The chemical problem at this site on the cobalamin biosynthesis protein CbiX, from Streptosporangiales, was a mixed surface: helices carrying small, greasy and aromatic side chains, interspersed with arginines. A binder had to cover the nonpolar parts without burying a charge that had no partner.

Target sequence: MTGDRAVLAVGGHESLAAGTGGIRDPGRGLRTALGEHARAVVVPMTLGRDPGTARAAAQTLAWAARDRRPGDLLLAPPLGTVTHLVGWIRAAVVRAVPGADFRGAVLLVARAADPEADAELFKVARLVRRYLPVRWVEVALAGGDPDVAEGVERCRRLGAGEVVLVPASLVPLRPCSPADRAAGPLLGRAALAALVRERAAEAERRWRRGHDDGLASAPNHGHGHGHGHGHGGEGEPRHHDDFSEFIGMEPGEGAAHGRLHVRGG

Starting binder, a 74-residue minibinder: METKKEELRRILREELKEHSSLSDEQIDEIDDEDQLIVLWTGVYSEKVDDEKGFQEMFRFQKELFDLLIEAKEE

Folding the sequences together gives this model.
């Protein structure tokens, strides 16, 4: 018996809210989805500042795998690392500020999270700034300190004639006022869908080549696993967005249903 | 005769096919040069493990966007 694996996206603070676009929380939301699919590959929608999402997903998968065959459930590599994030933020800045005569500030925006994730954003900002023609790069934390409005105000009080908001996560931005601009999303719809499919395919290649289900490499959930099974964790509530449309574009079972359903190789 | 946009797209697709784990089908489905540059950035970033690597990635990334701007203006 074989069947293609469903591709399930899980997210945290670096993605749109759980339930948006088929993104699920890595606990209860993922557990519920795993009850609907005998075989699955899980892709963490993270960009290097949220190791907890992959960790939680691994715990949930390990718990669900107790009742499955080896290889039925795989954990994919995350969508990106901090290095990907830096590169994609720089691409967004270059696209939004193409001329060398820009005299404003770039404000990198992400949702406030735990102190370690927040601190990592400042490191990202430093790396982004290093070789930009724009030398004024600041950080704002939606729901944190400085929040986006305060971040913009600080830039203006220090002399910025224009503030360009650039997303530092998968969450798209809107301008705060007519005097501000927001750069487009880090990943367009097609690029995002391609990357999710590639991460799922990589997980399947790792399984085929060495029976690596990705659970042994997940951060710090050790419970009696060999190459694939351990104990899962608790779930969180869900939210929704458009992401399922990209994932549902993969060929295979379930595409007509409009559910989050992507096949691996 | 290719336009500059078509040439840039072809070069980016060839680079992605050679250096990434993306399938040829996934790459060929993407027509937007901006998104191809973003995918290229992701592939290149996997090679970056020090400050020199970031410096090179940024230089190439900027060159690609400069070419795209030229291609769009023609």
């Amino acid at each position: 018996m074989t069947g293609d694996r469903a591709v399930l996206a899980v997210g945290g603070h670096e993605s749109l809210a759980a339930g948006t676009g088929g993104i699920r929380d890595p606990g209860r939301g993922l557990r519920t989805a795993l009850g609907e699919h005998a075989r699955a590959v899980v892709v963490p929608m993270t960009l290097g500042r949220d190791p907890g999402t992959a960790r939680a997903a691994a715990q949930t998968l390990a718990w669900a795998a107790r009742d499955r065959r080896p290889g039925d459930l795989l954990l994919a590599p995350p969508l990106g690392t901090v290095t990907h994030l830096v590169g994609w933020i720089r691409a967004a800045v270059v696209r939004a500020v193409p001329g060398a005569d820009f005299r404003g500030a770039v404000l990198l925006v992400a949702r406030a999270a735990d102190p370690e994730a927040d601190a990592e954003l400042f490191k990202v900002a430093r790396l982004v700034r290093r070789y930009l023609p724009v030398r004024w790069v600041e950080v704002a934390l939606a729901g944190g300190d400085p929040d986006v409005a305060e971040g913009v105000e600080r830039c203006r009080r220090l002399g910025a004639g224009e503030v360009v908001l650039v997303p530092a996560s998968l969450v798209p931005l809107r301008p705060c006022s007519p005097a501000d601009r927001a750069a487009g999303p880090l990943l367009g719809r097609a690029a995002l869908a391609a990357l999710v499919r590639e991460r799922a395919a990589e997980a399947e290649r790792r399984w085929r080549r060495g029976h690596d289900d990705g659970l042994a490499s997940a951060p710090n959930h050790g419970h009696g696993h060999g190459h694939g099974h351990g104990h899962g964790g608790e779930g969180e509530p869900r939210h929704h967005d458009d992401f399922s449309e990209f994932i549902g574009m993969e060929p295979g079972e379930g595409a007509a249903h409009g559910r989050l359903h992507v096949r691996g190789g | 005769m290719e336009t500059k946009k078509e040439e840039l797209r072809r070069i980016l697709r060839e680079e992605l096919k050679e250096h990434s784990s993306l399938s040829d089908e996934q790459i060929d489905e993407i027509d937007d040069e901006d998104q191809l540059i973003v995918l290229w950035t992701g592939v290149y970033s996997e090679k970056v493990d020090d400050e020199k690597g970031f410096q090179e990635m940024f230089r190439f990334q900027k060159e690609l966007f400069d070419l795209l701007i030229e291609a769009k203006e023609e």

All structures and binding effects here were model predictions, and experiments might show something different. Each round's replacements were made in the binder, on the best design so far, and judged against it.

## Round 1: L39Q, G42W, E46H

With L39Q, G42W and E46H, the binder was predicted to grip the target far worse, and no reliable complex emerged. L39 had rested against the target's A191 and L195, while G42's backbone and E46 had hydrogen-bonded to the target's H84. Tryptophan plausibly could not fit where glycine had been, though the replacements were not tested separately.

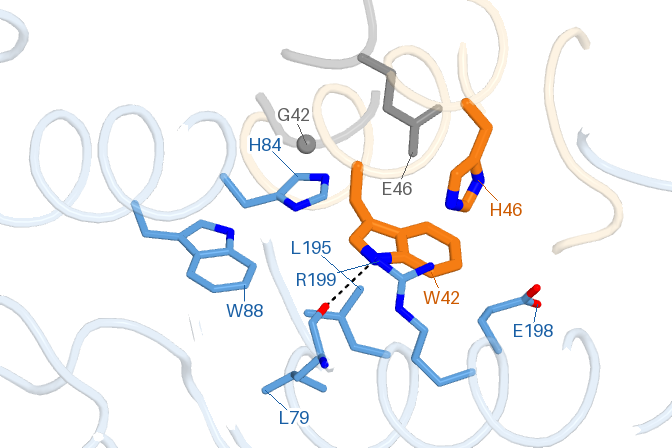
G42W and E46H near the target's H84, W88 and R199, with old side chains gray, new ones orange and target residues blue. Dashes in these pictures mark polar contacts in a single prediction; only those that persist from model to model count as bonds in the text.

## Round 2: F54R

F54R left predicted binding about the same. The binder resettled, trading the ring's contacts with the target's T83 and V86 for an arginine lying against the target's F243. That may have compensated, but F54 stayed.

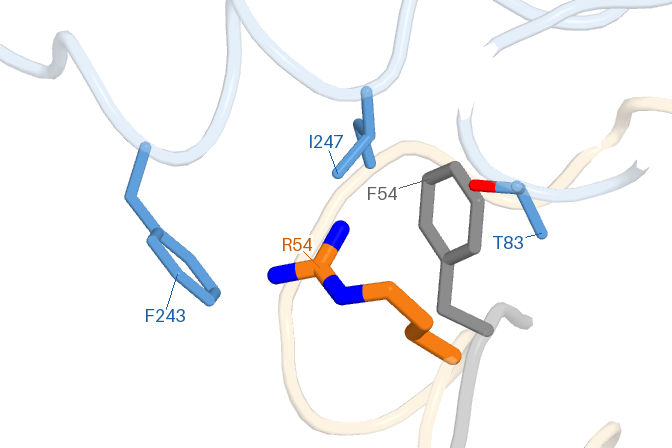
F54R with the target's T83, F243 and I247, the old binder overlaid on the new pose.

## Round 3: Q26G, V48R

Once the binder took on Q26G and V48R, its predicted engagement was impaired. Q26 had hydrogen-bonded to the backbone of the target's A194 and touched its R197, and V48 had leaned on the target's T83. Neither new residue kept a lasting contact, so either loss could have mattered.

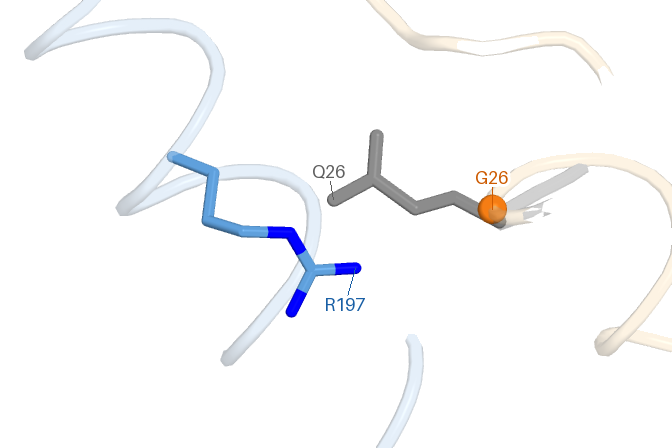
Q26G beside the target's R197, the old binder overlaid on the new pose.

## Round 4: E29K, V38I, G42E

With E29K, V38I and G42E, the modelled grip was far worse, with no dependable placement on the target. E29 had formed a salt bridge with the target's R197, which lysine would repel, and V38 had sat against the target's W88. As in round 1, G42 had gained a side chain, making crowding a suspect.

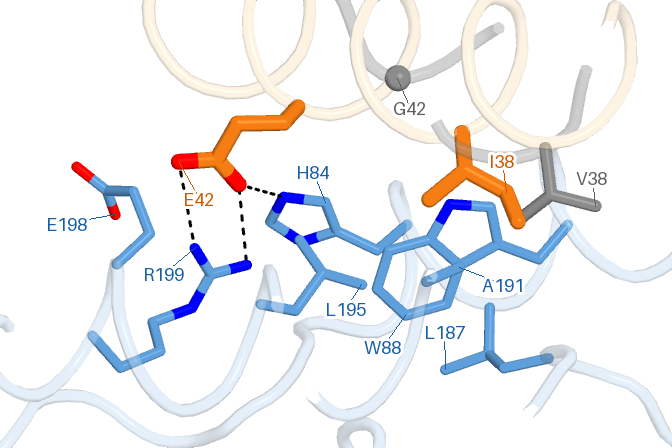
V38I and G42E among the target's H84, W88, L195 and R199.

## Round 5: E29D, F58L

E29D and F58L together reduced predicted binding. The shorter aspartate no longer reached the target's R197. Leucine still touched the target's Y131 but met its R90 only through a backbone hydrogen bond, suggesting that the broader ring had covered that arginine better. Neither effect was isolated.

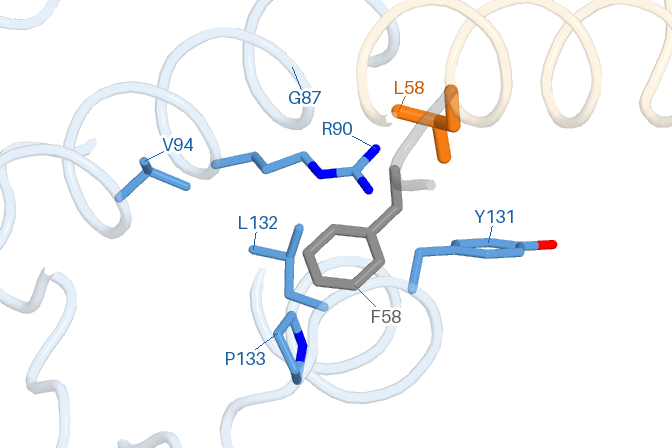
F58L near the target's R90, V94 and Y131.

## Round 6: E51F

With E51F in place, engagement was expected to be impaired. E51 had made a salt bridge with the target's R130, whereas phenylalanine found no lasting partner and the binder shifted. Giving up a charge for an unused greasy ring was the likely cost.

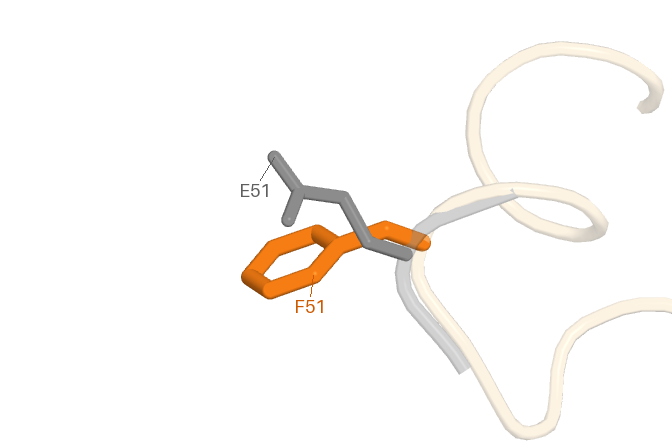
E51F, the old binder overlaid on the new pose, with no target residue near enough to draw.

## Round 7: S45A

With S45A, the binder was predicted to grip about as well as before. Alanine touched the target's T83 and H84 just as serine had, so the hydroxyl seemed dispensable. The starting sequence remained the best design so far.

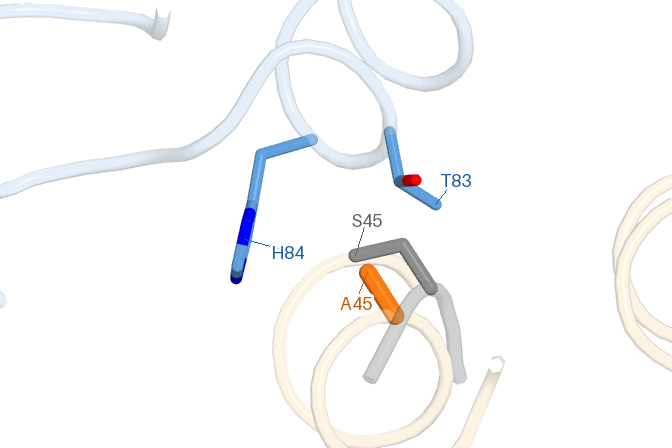
S45A against the target's T83 and H84.

## Round 8: G42A

G42A sharply reduced predicted binding. Alanine pressed against the target's L195, the backbone hydrogen bond to the target's H84 disappeared, and the binder moved. Apparently even a methyl group was too much where the helices approached so closely, which also fitted rounds 1 and 4.

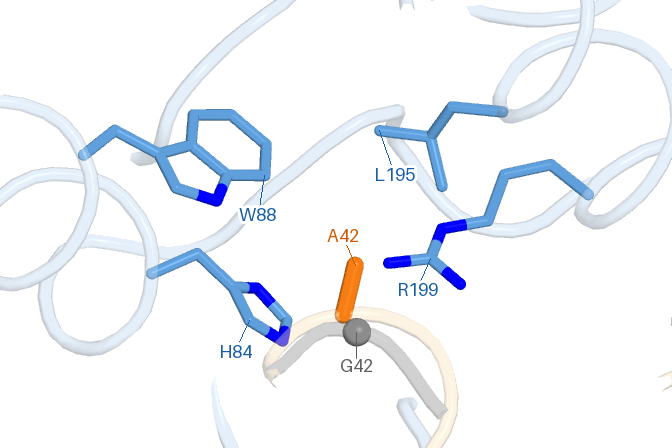
G42A among the target's H84, W88, L195 and R199, the old binder overlaid on the new pose.

## Round 9: I30L, Q61R

When the binder took on I30L and Q61R, its computed engagement was badly impaired. L30 kept contact with the target's A190 and added its A194. R61 retained glutamine's hydrogen bond to the backbone of the target's G87, but lost touch with A91 and brought positive charge close to the target's R90. Repulsion was a plausible cause, though not separated from I30L.

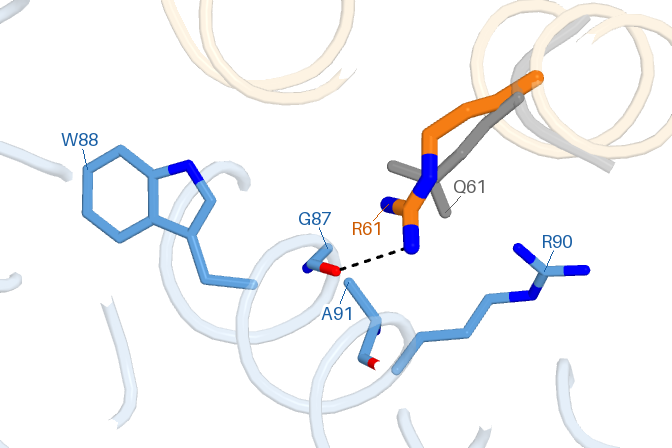
Q61R near the target's G87, R90 and A91, the old binder overlaid on the new pose.

## Round 10: V38D

With V38D, the binder was predicted to grip the target better. Aspartate kept valine's backbone hydrogen bond and contact with the target's W88, then added contact with its L187 and a salt bridge to its R95. This short acid probably suited the spot because a countercharge lay within reach. V38D was carried forward.

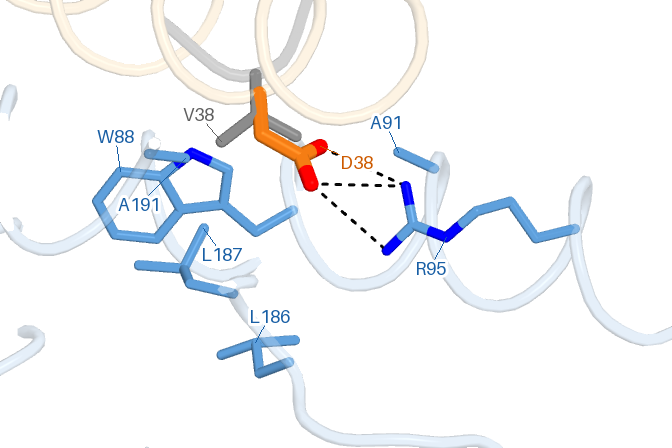
V38D with the target's W88, R95 and L187, the old binder overlaid on the new pose.

## Round 11: S45A, L68Y

S45A and L68Y together boosted predicted binding, and both were kept. S45 had by now slipped off the target's T83, and alanine touched both T83 and H84. Tyrosine reached the target's V94, where leucine had held nothing. The earlier neutral result for S45A pointed toward the tyrosine, although that test had preceded V38D.

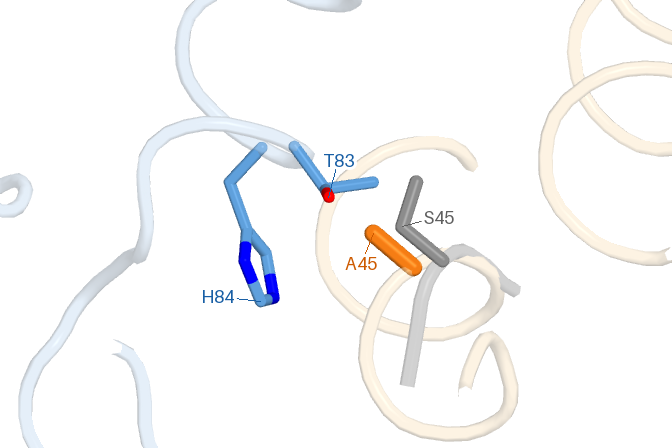
S45A beside the target's T83 and H84.

## Round 12: Q55R

After Q55R, the binder's modelled engagement was impaired. Glutamine had only grazed the target's Y131, and arginine found no stable partner. Elsewhere, the binder's E46 lost its hold on the target's H84, but the local contacts did not explain why.

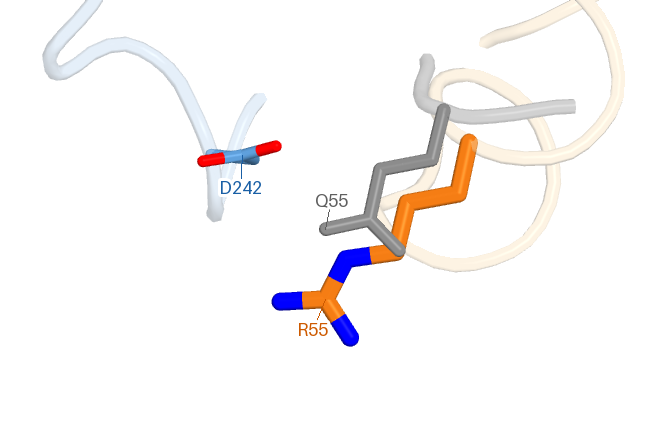
Q55R near the target's D242, the old binder overlaid on the new pose.

## Round 13: F65Y

With F65Y, the predicted grip was worse. Phenylalanine had covered the target's R90, A91 and V94. Tyrosine hydrogen-bonded to the target's R95 but left R90, and the binder's Y68 came off V94. The new bond apparently did not repay the disturbed packing.

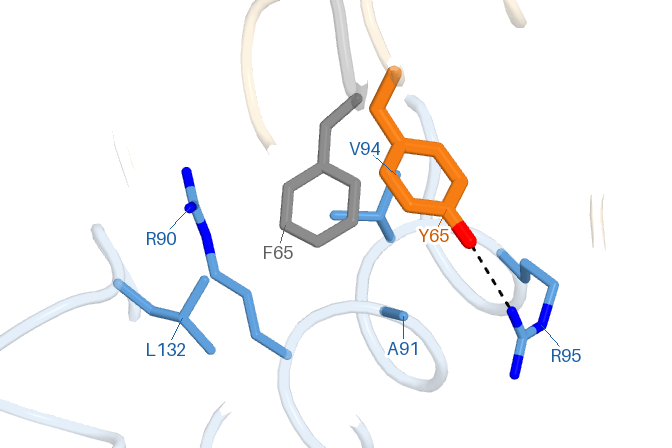
F65Y among the target's R90, A91, V94 and R95.

## Round 14: E51K

E51K reduced predicted binding. By this stage E51 had no persistent target contact, and lysine made none either, so direct contacts left the result unexplained. The binder shifted, as with E51F, and both results hinted that negative charge here helped position it.

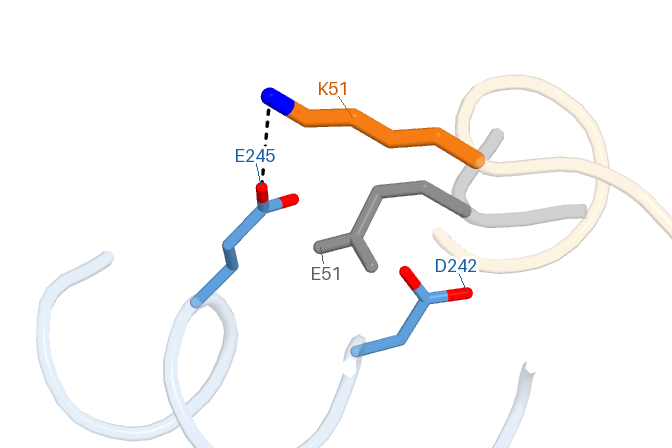
E51K with the target's D242 and E245, the old binder overlaid on the new pose.

## Round 15: Q26W

With Q26W introduced, engagement was expected to be preserved. Glutamine had been only brushing the target's R197, while tryptophan spread across its A193, A194 and R197. The extra coverage brought no clear advantage, and Q26 stayed.

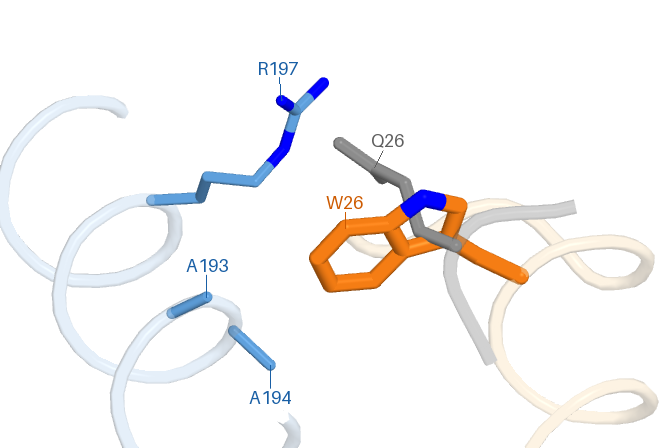
Q26W against the target's A193, A194 and R197.

## Round 16: Q35L, I37F, L39I

With Q35L, I37F and L39I, the binder was predicted to grip far worse. L35 could not make glutamine's hydrogen bonds to the backbone of the target's A190 and A191, and the differently branched I39 lost the target's L195. F37 settled against the target's A91, which isoleucine had only skimmed. The losses probably outweighed that gain, but their shares were unknown.

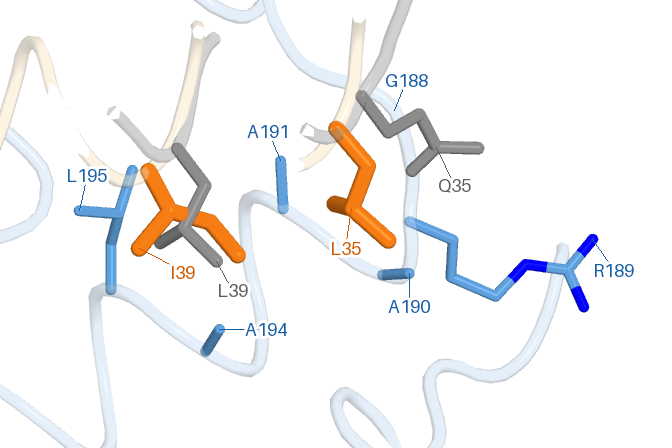
Q35L and L39I along the target's A190, A191, A194 and L195.

## Round 17: I37L, E46Q, R59K

I37L, E46Q and R59K together boosted predicted binding, and all were kept. Glutamine preserved E46's hydrogen bond to the target's H84 and exchanged a salt bridge with the target's R199 for a hydrogen bond. A neutral amide may be cheaper to bury there. L37 gave up isoleucine's faint touch on the target's A91, and position 59 made no lasting contact before or after. No single replacement could be credited.

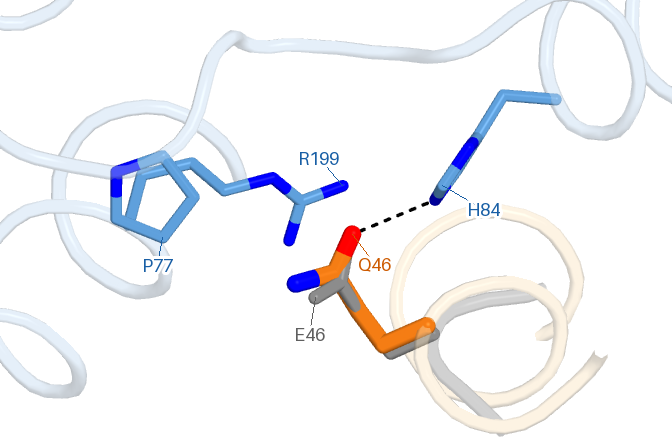
E46Q with the target's P77, H84 and R199, the old binder overlaid on the new pose.

## What this target asked of a binder

The best design overall carried I37L, V38D, S45A, E46Q, R59K and L68Y. It was predicted to bind far better than the start, with a confidently modelled interface.

Final sequence: METKKEELRRILREELKEHSSLSDEQIDEIDDEDQLLDLWTGVYAQKVDDEKGFQEMFKFQKELFDLYIEAKEE

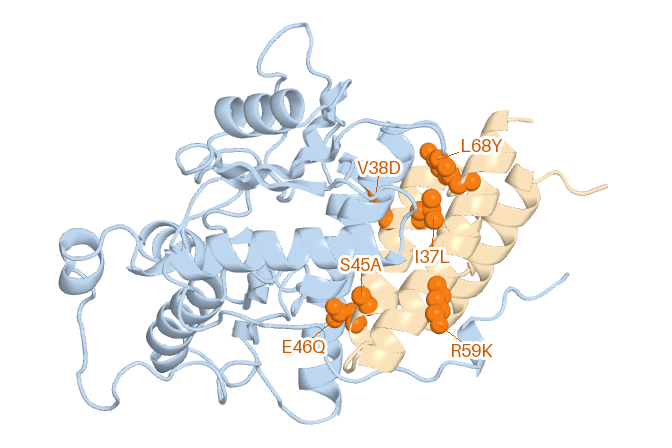
The final complex, with the target pale blue, the binder pale orange and the side chains that differ from the start as orange spheres.

On the binder's third helix, the predictions favored glycine at 42, letting its backbone reach the target's H84 and R199, and aspartate at 38, paired with the target's R95 beside W88. The best design also had leucine at 39 against the target's L195, a small residue at 45, and glutamines at 35 and 46, choices supported less directly.

On the fourth helix, they favored aromatic cover from F58, F65 and Y68 across the target's R90, A91, V94 and Y131, with neutral Q61 hydrogen-bonding to the target's G87 and R90, and an acid retained at 51. Binder positions 26 and 54 each tolerated a very different side chain.

Above all, the predictions argued against any side chain at binder position 42. They also disfavored a hydroxyl on the ring at 65 and positive charge at 51, 55 and probably 61.